# Minibinder edits against a putative arsenate reductase

The target is a putative arsenate reductase.

Target sequence: MSADSTTKFGFVCVQNAGRSQMSTAFAERERERRDLEDSVEILTGGTHPADHVHEEVVEVMGEEGFDLSERTPREVSTDELESCDIVATMGCSTLELDAETVDVRDWALDDPDGQEMEQVREIRDDIEQRVVDLFDEFNPDD

Starting binder: ESLIIQILKRIEMILREIIRQLKAFIQYLKDNHYDHKDIRYYSRELIRLRRMLRFTMRLIKYYEAQ

Co-folded model of the target and the binder:
Amino acid sequence: MSADSTTKFGFVCVQNAGRSQMSTAFAERERERRDLEDSVEILTGGTHPADHVHEEVVEVMGEEGFDLSERTPREVSTDELESCDIVATMGCSTLELDAETVDVRDWALDDPDGQEMEQVREIRDDIEQRVVDLFDEFNPDD
Amino acid sequence: ESLIIQILKRIEMILREIIRQLKAFIQYLKDNHYDHKDIRYYSRELIRLRRMLRFTMRLIKYYEAQ
């Protein structure tokens, strides 16, 4: 209801070096494309962050015009995630969120680490569609 | 426990029950292919209720730390 409300999306996986980084990049693009910079906040992190975004992920996202090479995986806490309106989780079996405080979406996505490039592209494309669908569901113009 | 904390914890309990019921109702509407406008309306109300719950929980933590 309130025009002062900002919708906050969280994207979390284990390493914050693949799935959640791709999700964040696509979400940032959707936010920009829809002129939602004042209406949407994006949080990302991992339960056990890697040092760097996976090389395969940097490459496939480069094909889509993104440069993730300088992004730094970070650890995210339960408290941070429970401040979100919606959290998409991607293979984080040890993460327990209070589903009454936050809308938790289990995106059962394969881990791109160690997979062939064509499989990594399929994961990327699946994530893109899920992000678009998420934004369509929560588009504030209604 | 102070009176304000007792009241806030009762509000938390009520909000959690409403949220559980509304979540189930929204799922029922989706499963039975009801009007998308109604699903969107109740989904937005669920967001508002969750924000109220989170605010209530922050207040409880604040008063417990005093």

Nothing here comes from a binding experiment: all structures and outcomes are computed predictions.

## Trial 1: Thr56 to Val

Thr56, on the binder's second helix, has no lasting contact with the target. Changing it to Val leaves predicted affinity about the same. Val makes no contact either, so trading a hydroxyl for a methyl seems to matter little here, and Thr stays.

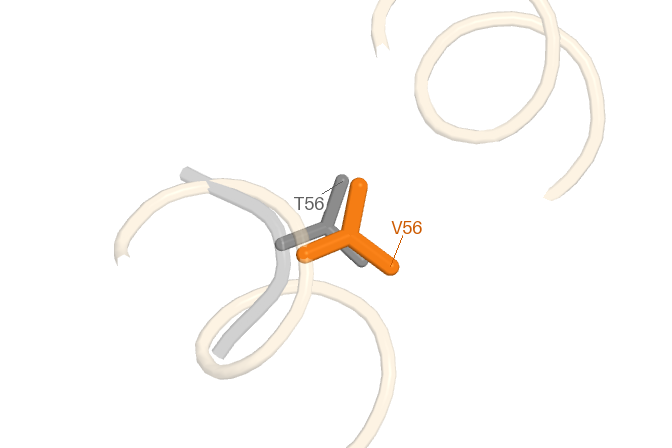
Thr56 to Val, with the old side chain in gray and the new in orange; target residues, blue when shown, are too distant to appear. In every panel, a dashed line is a polar contact in that particular model; the description keeps to bonds found in a majority of the models.

## Trial 2: Asn32 to His

His replaces Asn32, a first-helix binder residue that sits clear of the target. The variant performs on a par with the starting design in silico. The imidazole ring finds no partner, and the edit is dropped.

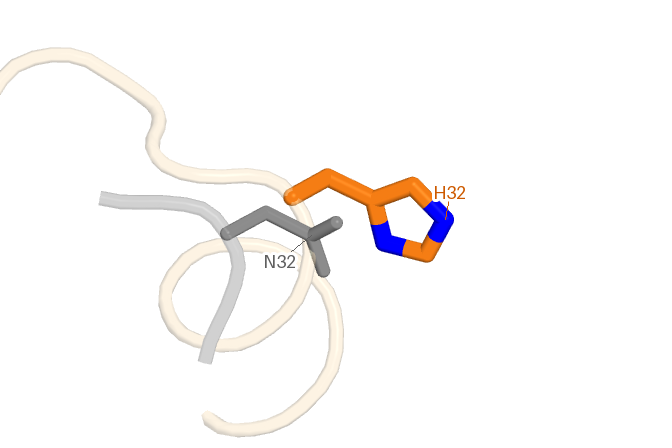
Asn32 to His, with no target residue near enough to draw.

## Trial 3: Arg50 to Glu

The binder's Arg50, on the second helix, lies along target residues Glu100 through Asp103, hydrogen bonds to the backbone of Ala99 and Glu100, and forms a salt bridge with Asp103. Glu here is predicted to impair binding severely. The variant has no reliable placement on the target, plausibly because a carboxylate is repelled by this acidic stretch. Arg stays.

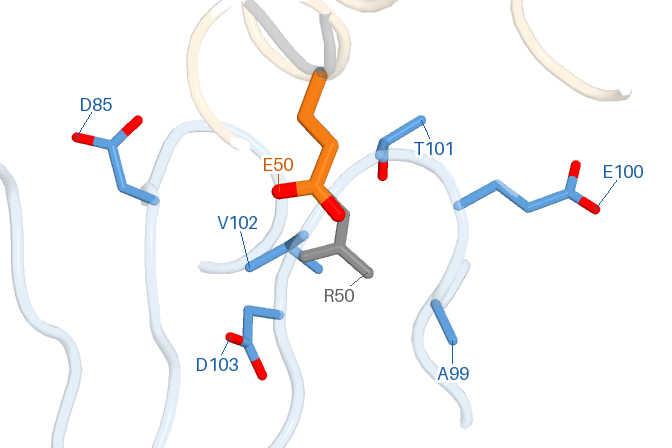
Arg50 to Glu, overlaid on the earlier design's pose, with target Asp85 and Ala99 through Asp103.

## Trial 4: Arg16 to His

On the binder's first helix, Arg16 forms salt bridges with target Asp98 and Glu100. With His in its place, the design underperforms the start in silico and is set aside. His rests against Glu100 and hydrogen bonds to it, but both bridges vanish, probably because it is shorter and mostly neutral. Binder Ile19 and Arg20 also lose Glu100, and new contacts with target Asp4, Glu137 and Phe138 apparently do not compensate.

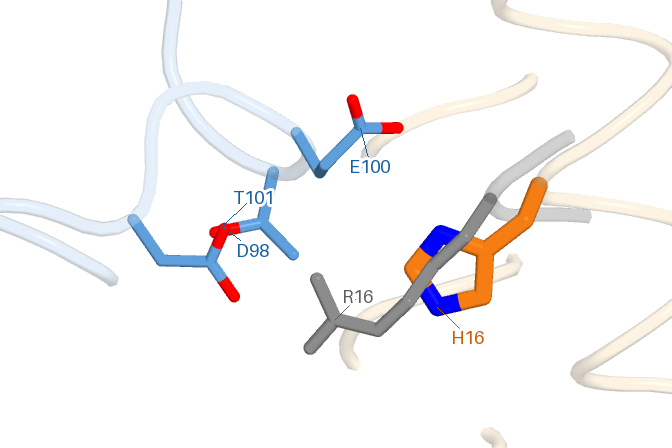
Arg16 to His beside target Asp98, Glu100 and Thr101.

## Trial 5: His36 to Glu

The binder's His36, on the second helix and without a stable target contact, becomes Glu. Predicted affinity is higher, making this the best design so far. Glu36 has no stable contact either, so the contacts do not explain the gain.

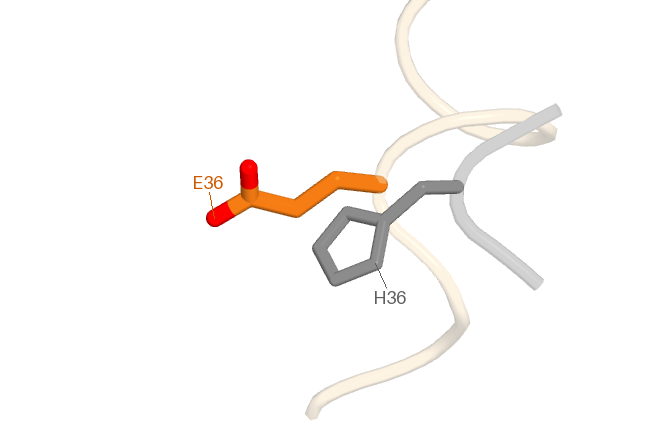
His36 to Glu, with no target residue in range.

## Trial 6: Gln6 to Arg

Gln6, early in the binder's first helix, does not engage the target. Arg here is expected to neither help nor hurt relative to the Glu36 design. The added charge pairs with none of the target's acidic residues, and Gln is retained.

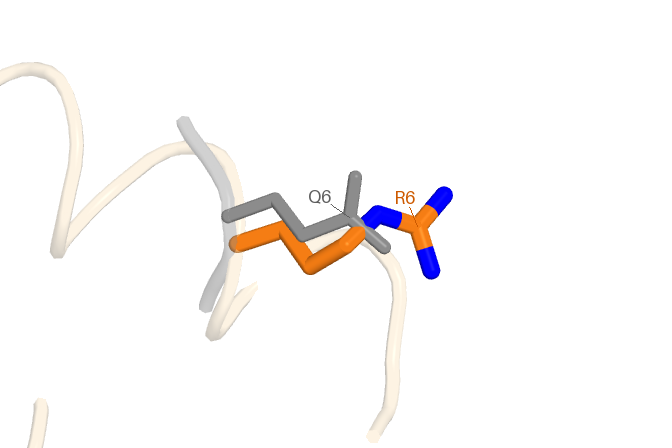
Gln6 to Arg, with no target residue close by.

## Trial 7: Arg58 to Gly

Arg58, on the binder's second helix, holds no persistent contact with the target. Replacing it with Gly makes little difference to predicted binding. Gly also touches nothing, which suggests the interface does not rely on this side chain. The edit is not kept.

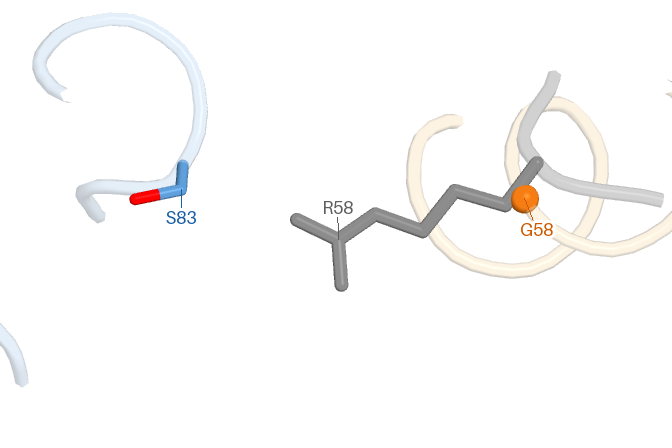
Arg58 to Gly near target Ser83.

## Trial 8: Arg58 to Leu

The same unengaged binder residue, Arg58, now becomes Leu. In silico, the result matches the best design so far. The hydrophobic side chain finds no steady purchase on the target, and Arg remains.

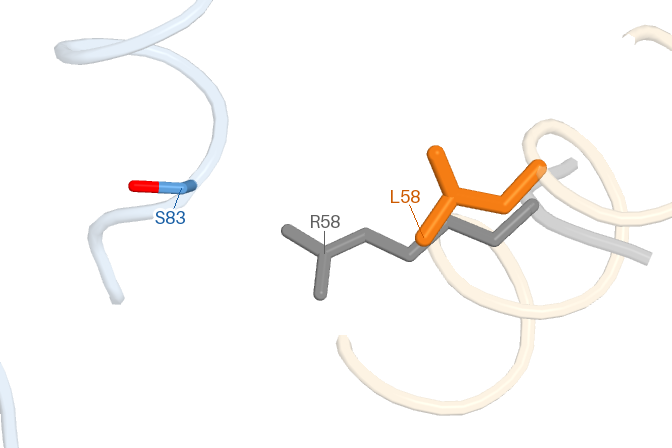
Arg58 to Leu near target Ser83.

## Trial 9: Arg16 to Lys

Lys takes the place of binder Arg16, which bridges target Asp98 and Glu100. Predicted affinity is much lower, so Arg stays. Lys keeps the salt bridge to Glu100 but misses Asp98, while binder Arg20 and Arg50 each lose a contact with Glu100. New packing appears at target Asp85 and Pro140. Charge alone seems insufficient: the broad guanidinium group of Arg probably spans two carboxylates in a way the Lys amine does not.

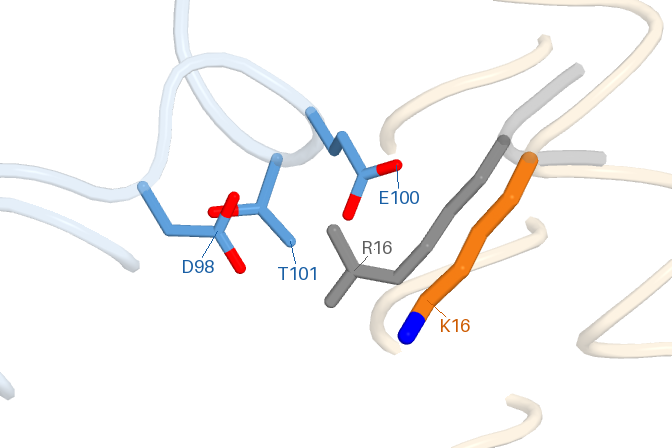
Arg16 to Lys with target Asp98, Glu100 and Thr101.

## Trial 10: Arg50 to Gly

This edit removes the side chain of binder Arg50, which contacts target Ala99 through Asp103. Predicted binding is about unchanged, and the edit is not carried forward. Gly only grazes Glu100 and Thr101, but binder Lys23 and Ser43 gain hydrogen bonds to the target's Ala99 backbone and Glu137, respectively. These may offset the loss, although binder Lys30 also approaches the like-charged target Arg105.

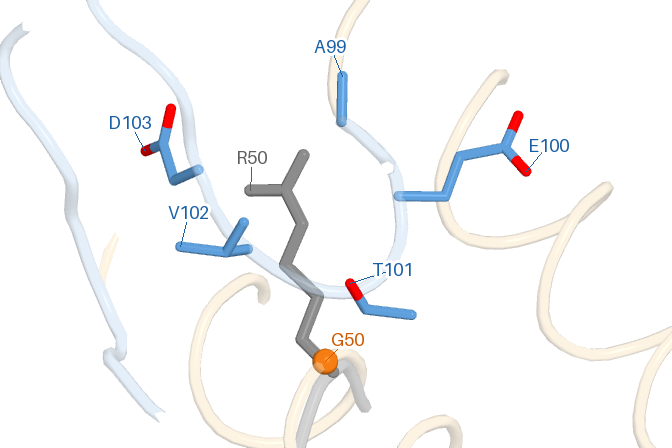
Arg50 to Gly with target Ala99 through Asp103.

## Trial 11: Ile47 to Met

Ile47, on the binder's second helix, rests against target Phe138. The Met variant outperforms the best design so far in silico and is carried forward with Glu36. Met keeps Phe138 and also reaches target Asp85, so its longer, unbranched chain probably fits this surface better.

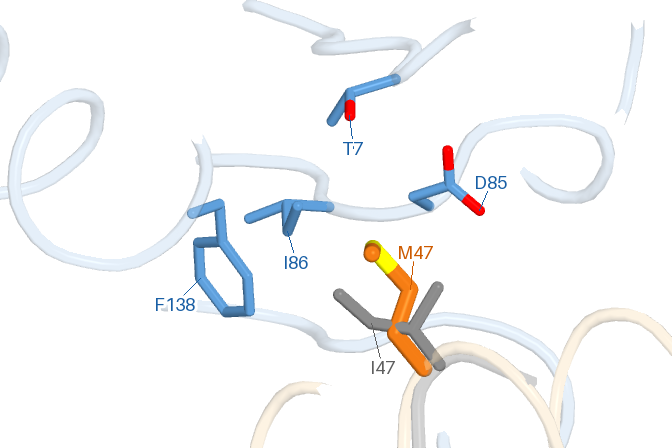
Ile47 to Met among target Thr7, Asp85, Ile86 and Phe138.

## Trial 12: Asp38 to Leu

Binder Asp38, a second-helix residue with no regular target partner, becomes Leu. Predicted affinity holds about level. Leu also stays out of the interface, which likely explains the indifference, and Asp is kept.

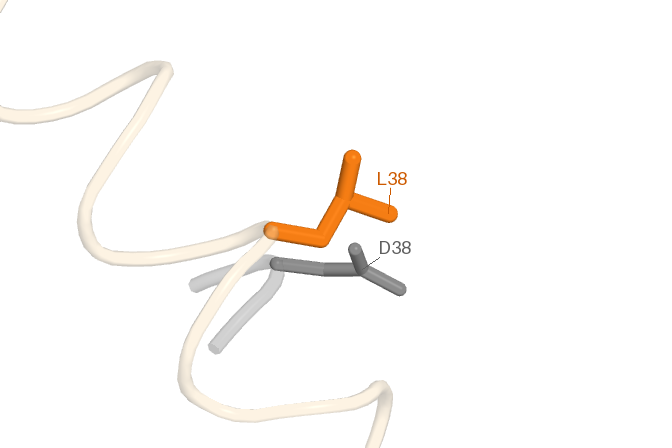
Asp38 to Leu, with no target residue near enough to show.

## Trial 13: Arg54 to Thr

Arg54, on the binder's second helix, lies against target Ser83 and Thr101, hydrogen bonds to the backbone of Cys84 and Thr101, and forms a salt bridge with Asp85. Thr is expected to hurt badly, so Arg stays. Thr only brushes target Glu82 and Thr101, and binder Arg51 loses a hydrogen bond to the backbone of target Asp4. A short, neutral side chain presumably cannot link the two target loops as Arg does.

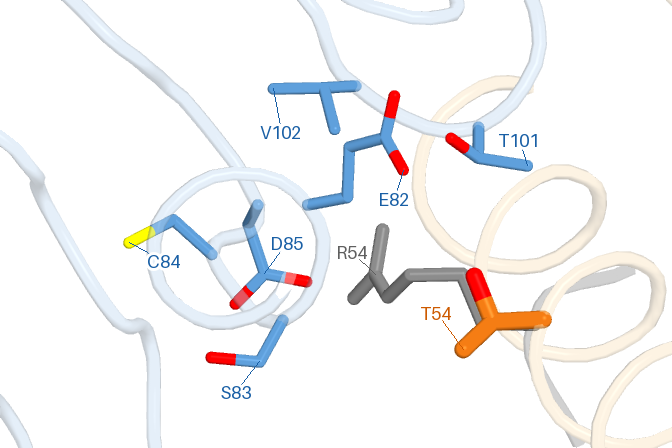
Arg54 to Thr with target Glu82 through Asp85, Thr101 and Val102.

## Trial 14: Lys23 to Met

Lys23, on the binder's first helix, makes glancing contact with target Ala99. Met is predicted to improve binding and joins Glu36 and Met47 in the best design so far. It touches Ala99 just as lightly, and binder Arg50 loses its salt bridge to target Asp103, so the contacts leave this gain unexplained.

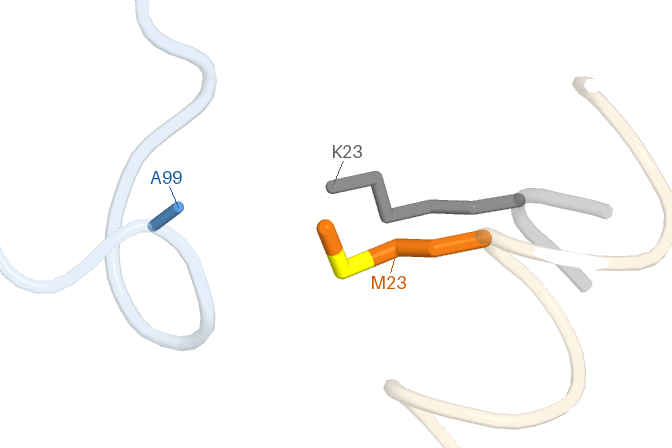
Lys23 to Met next to target Ala99.

## Trial 15: Arg50 to His

Binder Arg50 now hydrogen bonds to the backbone of target Ala99 and lies along Glu100 through Asp103. The His variant underperforms by a wide margin in silico and is dropped. His covers the same four residues, with its hydrogen bond going to the Glu100 backbone instead. That small change hardly explains the loss. Since Gly is tolerated in an earlier design, a poorly suited side chain may cost more here than having none.

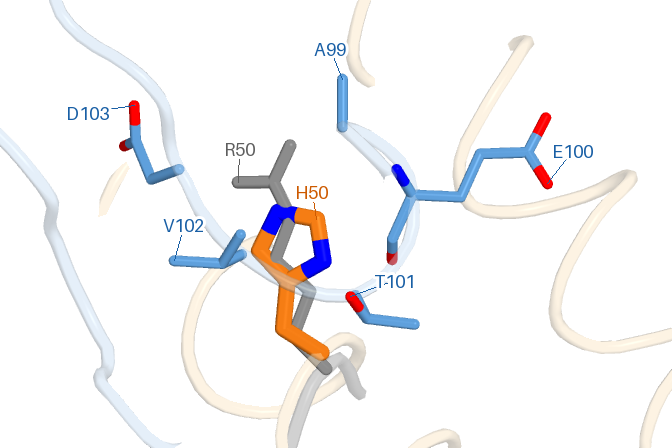
Arg50 to His along target Ala99 through Asp103.

## Trial 16: Leu53 to Ser

Leu53, on the binder's second helix, sits against target Glu100 and Thr101. With Ser, predicted affinity is lower, and Leu stays. Ser scarcely reaches Thr101. Binder Arg50, Arg51 and Arg54 each lose a contact, though Arg16 and Arg54 each gain one. The small polar side chain probably supplies too little packing to keep its neighbors in place.

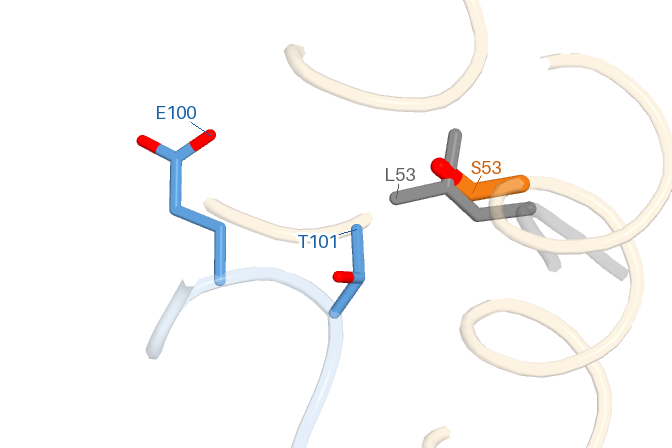
Leu53 to Ser facing target Glu100 and Thr101.

## Trial 17: Arg54 to Thr

Thr again replaces binder Arg54, this time in the design carrying Met23, where Arg still contacts target Ser83, Cys84, Asp85 and Thr101. Predicted affinity is far lower, and the edit is discarded. Only faint contacts with Glu82 and Thr101 are left, again pointing to the lost salt bridge, hydrogen bonds and packing.

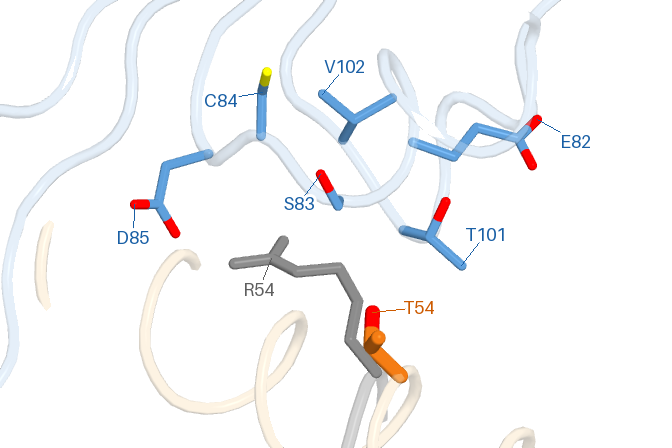
Arg54 to Thr beside target Glu82 through Asp85, Thr101 and Val102.

## Trial 18: Leu53 to Val

Binder Leu53, which leans on target Glu100 and Thr101, becomes Val. The edit is roughly neutral in silico and is not adopted. Val touches both residues only lightly. Set against Ser, this suggests that nonpolar character matters more here than the full length of Leu.

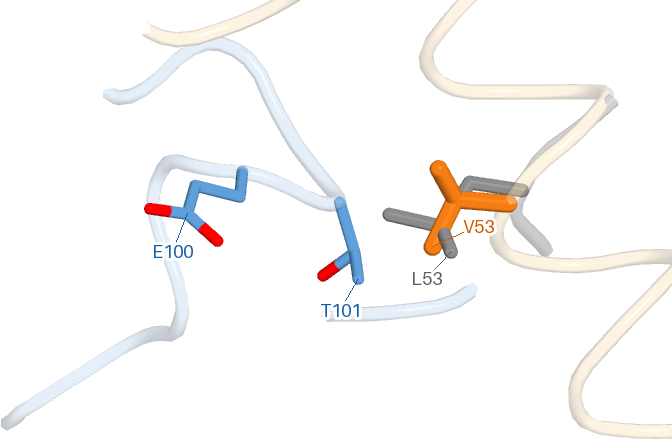
Leu53 to Val facing target Glu100 and Thr101.

## Trial 19: Arg54 to Val

Val replaces binder Arg54, the link between target Ser83 through Asp85 and Thr101. The edit is expected to hurt, so Arg remains. Val packs against Thr101 but makes neither the salt bridge nor the hydrogen bonds. That remaining packing may be why the penalty is smaller than with Thr.

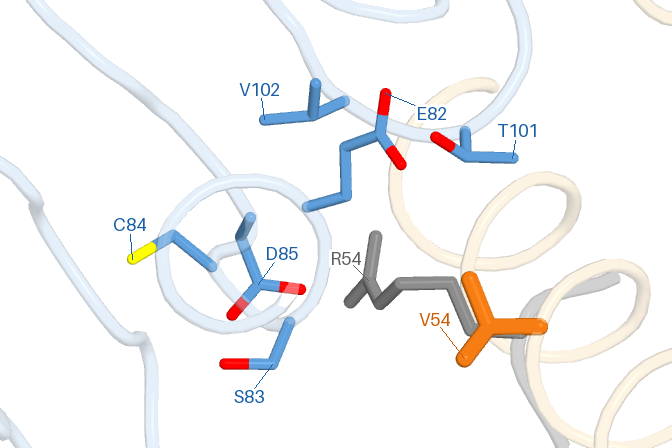
Arg54 to Val with target Glu82 through Asp85, Thr101 and Val102.

## His36 to Glu, Ile47 to Met and Lys23 to Met together

The best design overall carries these three edits. It far outperforms the start in silico, and its interface is predicted with confidence.

Final binder: ESLIIQILKRIEMILREIIRQLMAFIQYLKDNHYDEKDIRYYSRELMRLRRMLRFTMRLIKYYEAQ

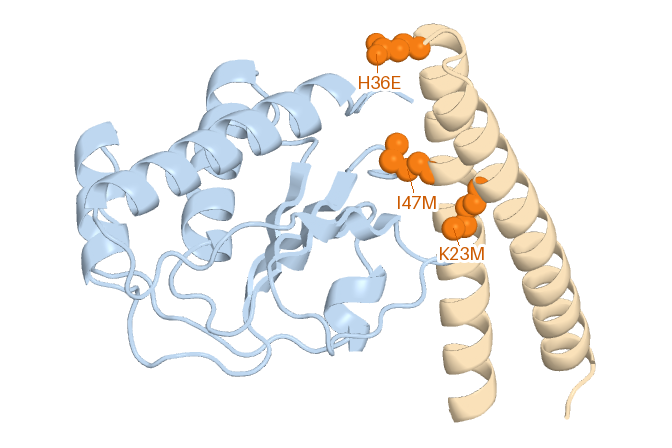
The final complex, with the target in pale blue, the binder in pale orange, and binder Met23, Glu36 and Met47 as orange spheres.

## What this target wants from a binder

The predictions favor arginines facing the target's acidic loops. Binder Arg16 pairs with target Asp98 and Glu100, and neither Lys nor His substitutes for it. Binder Arg54 engages target Asp85 and the backbone of Cys84 and Thr101, a role that Thr and Val do not fill. Binder Arg20, Arg44 and Arg51 add salt bridges to target Glu100, Asp142 and Asp85, respectively, though no trial tests them.

Around these charges, the predictions favor nonpolar binder side chains: Met at 47, against target Asp85, and Leu or Val at 53, over target Glu100 and Thr101, where the untested binder Ile19 and Met57 also pack. Met23 and Glu36 are favored for reasons the contacts do not reveal. Binder position 50 accepts Arg or, in the one design tried, Gly. The edits to avoid are Glu or His at 50, Ser at 53, and shorter replacements for Arg16 or Arg54.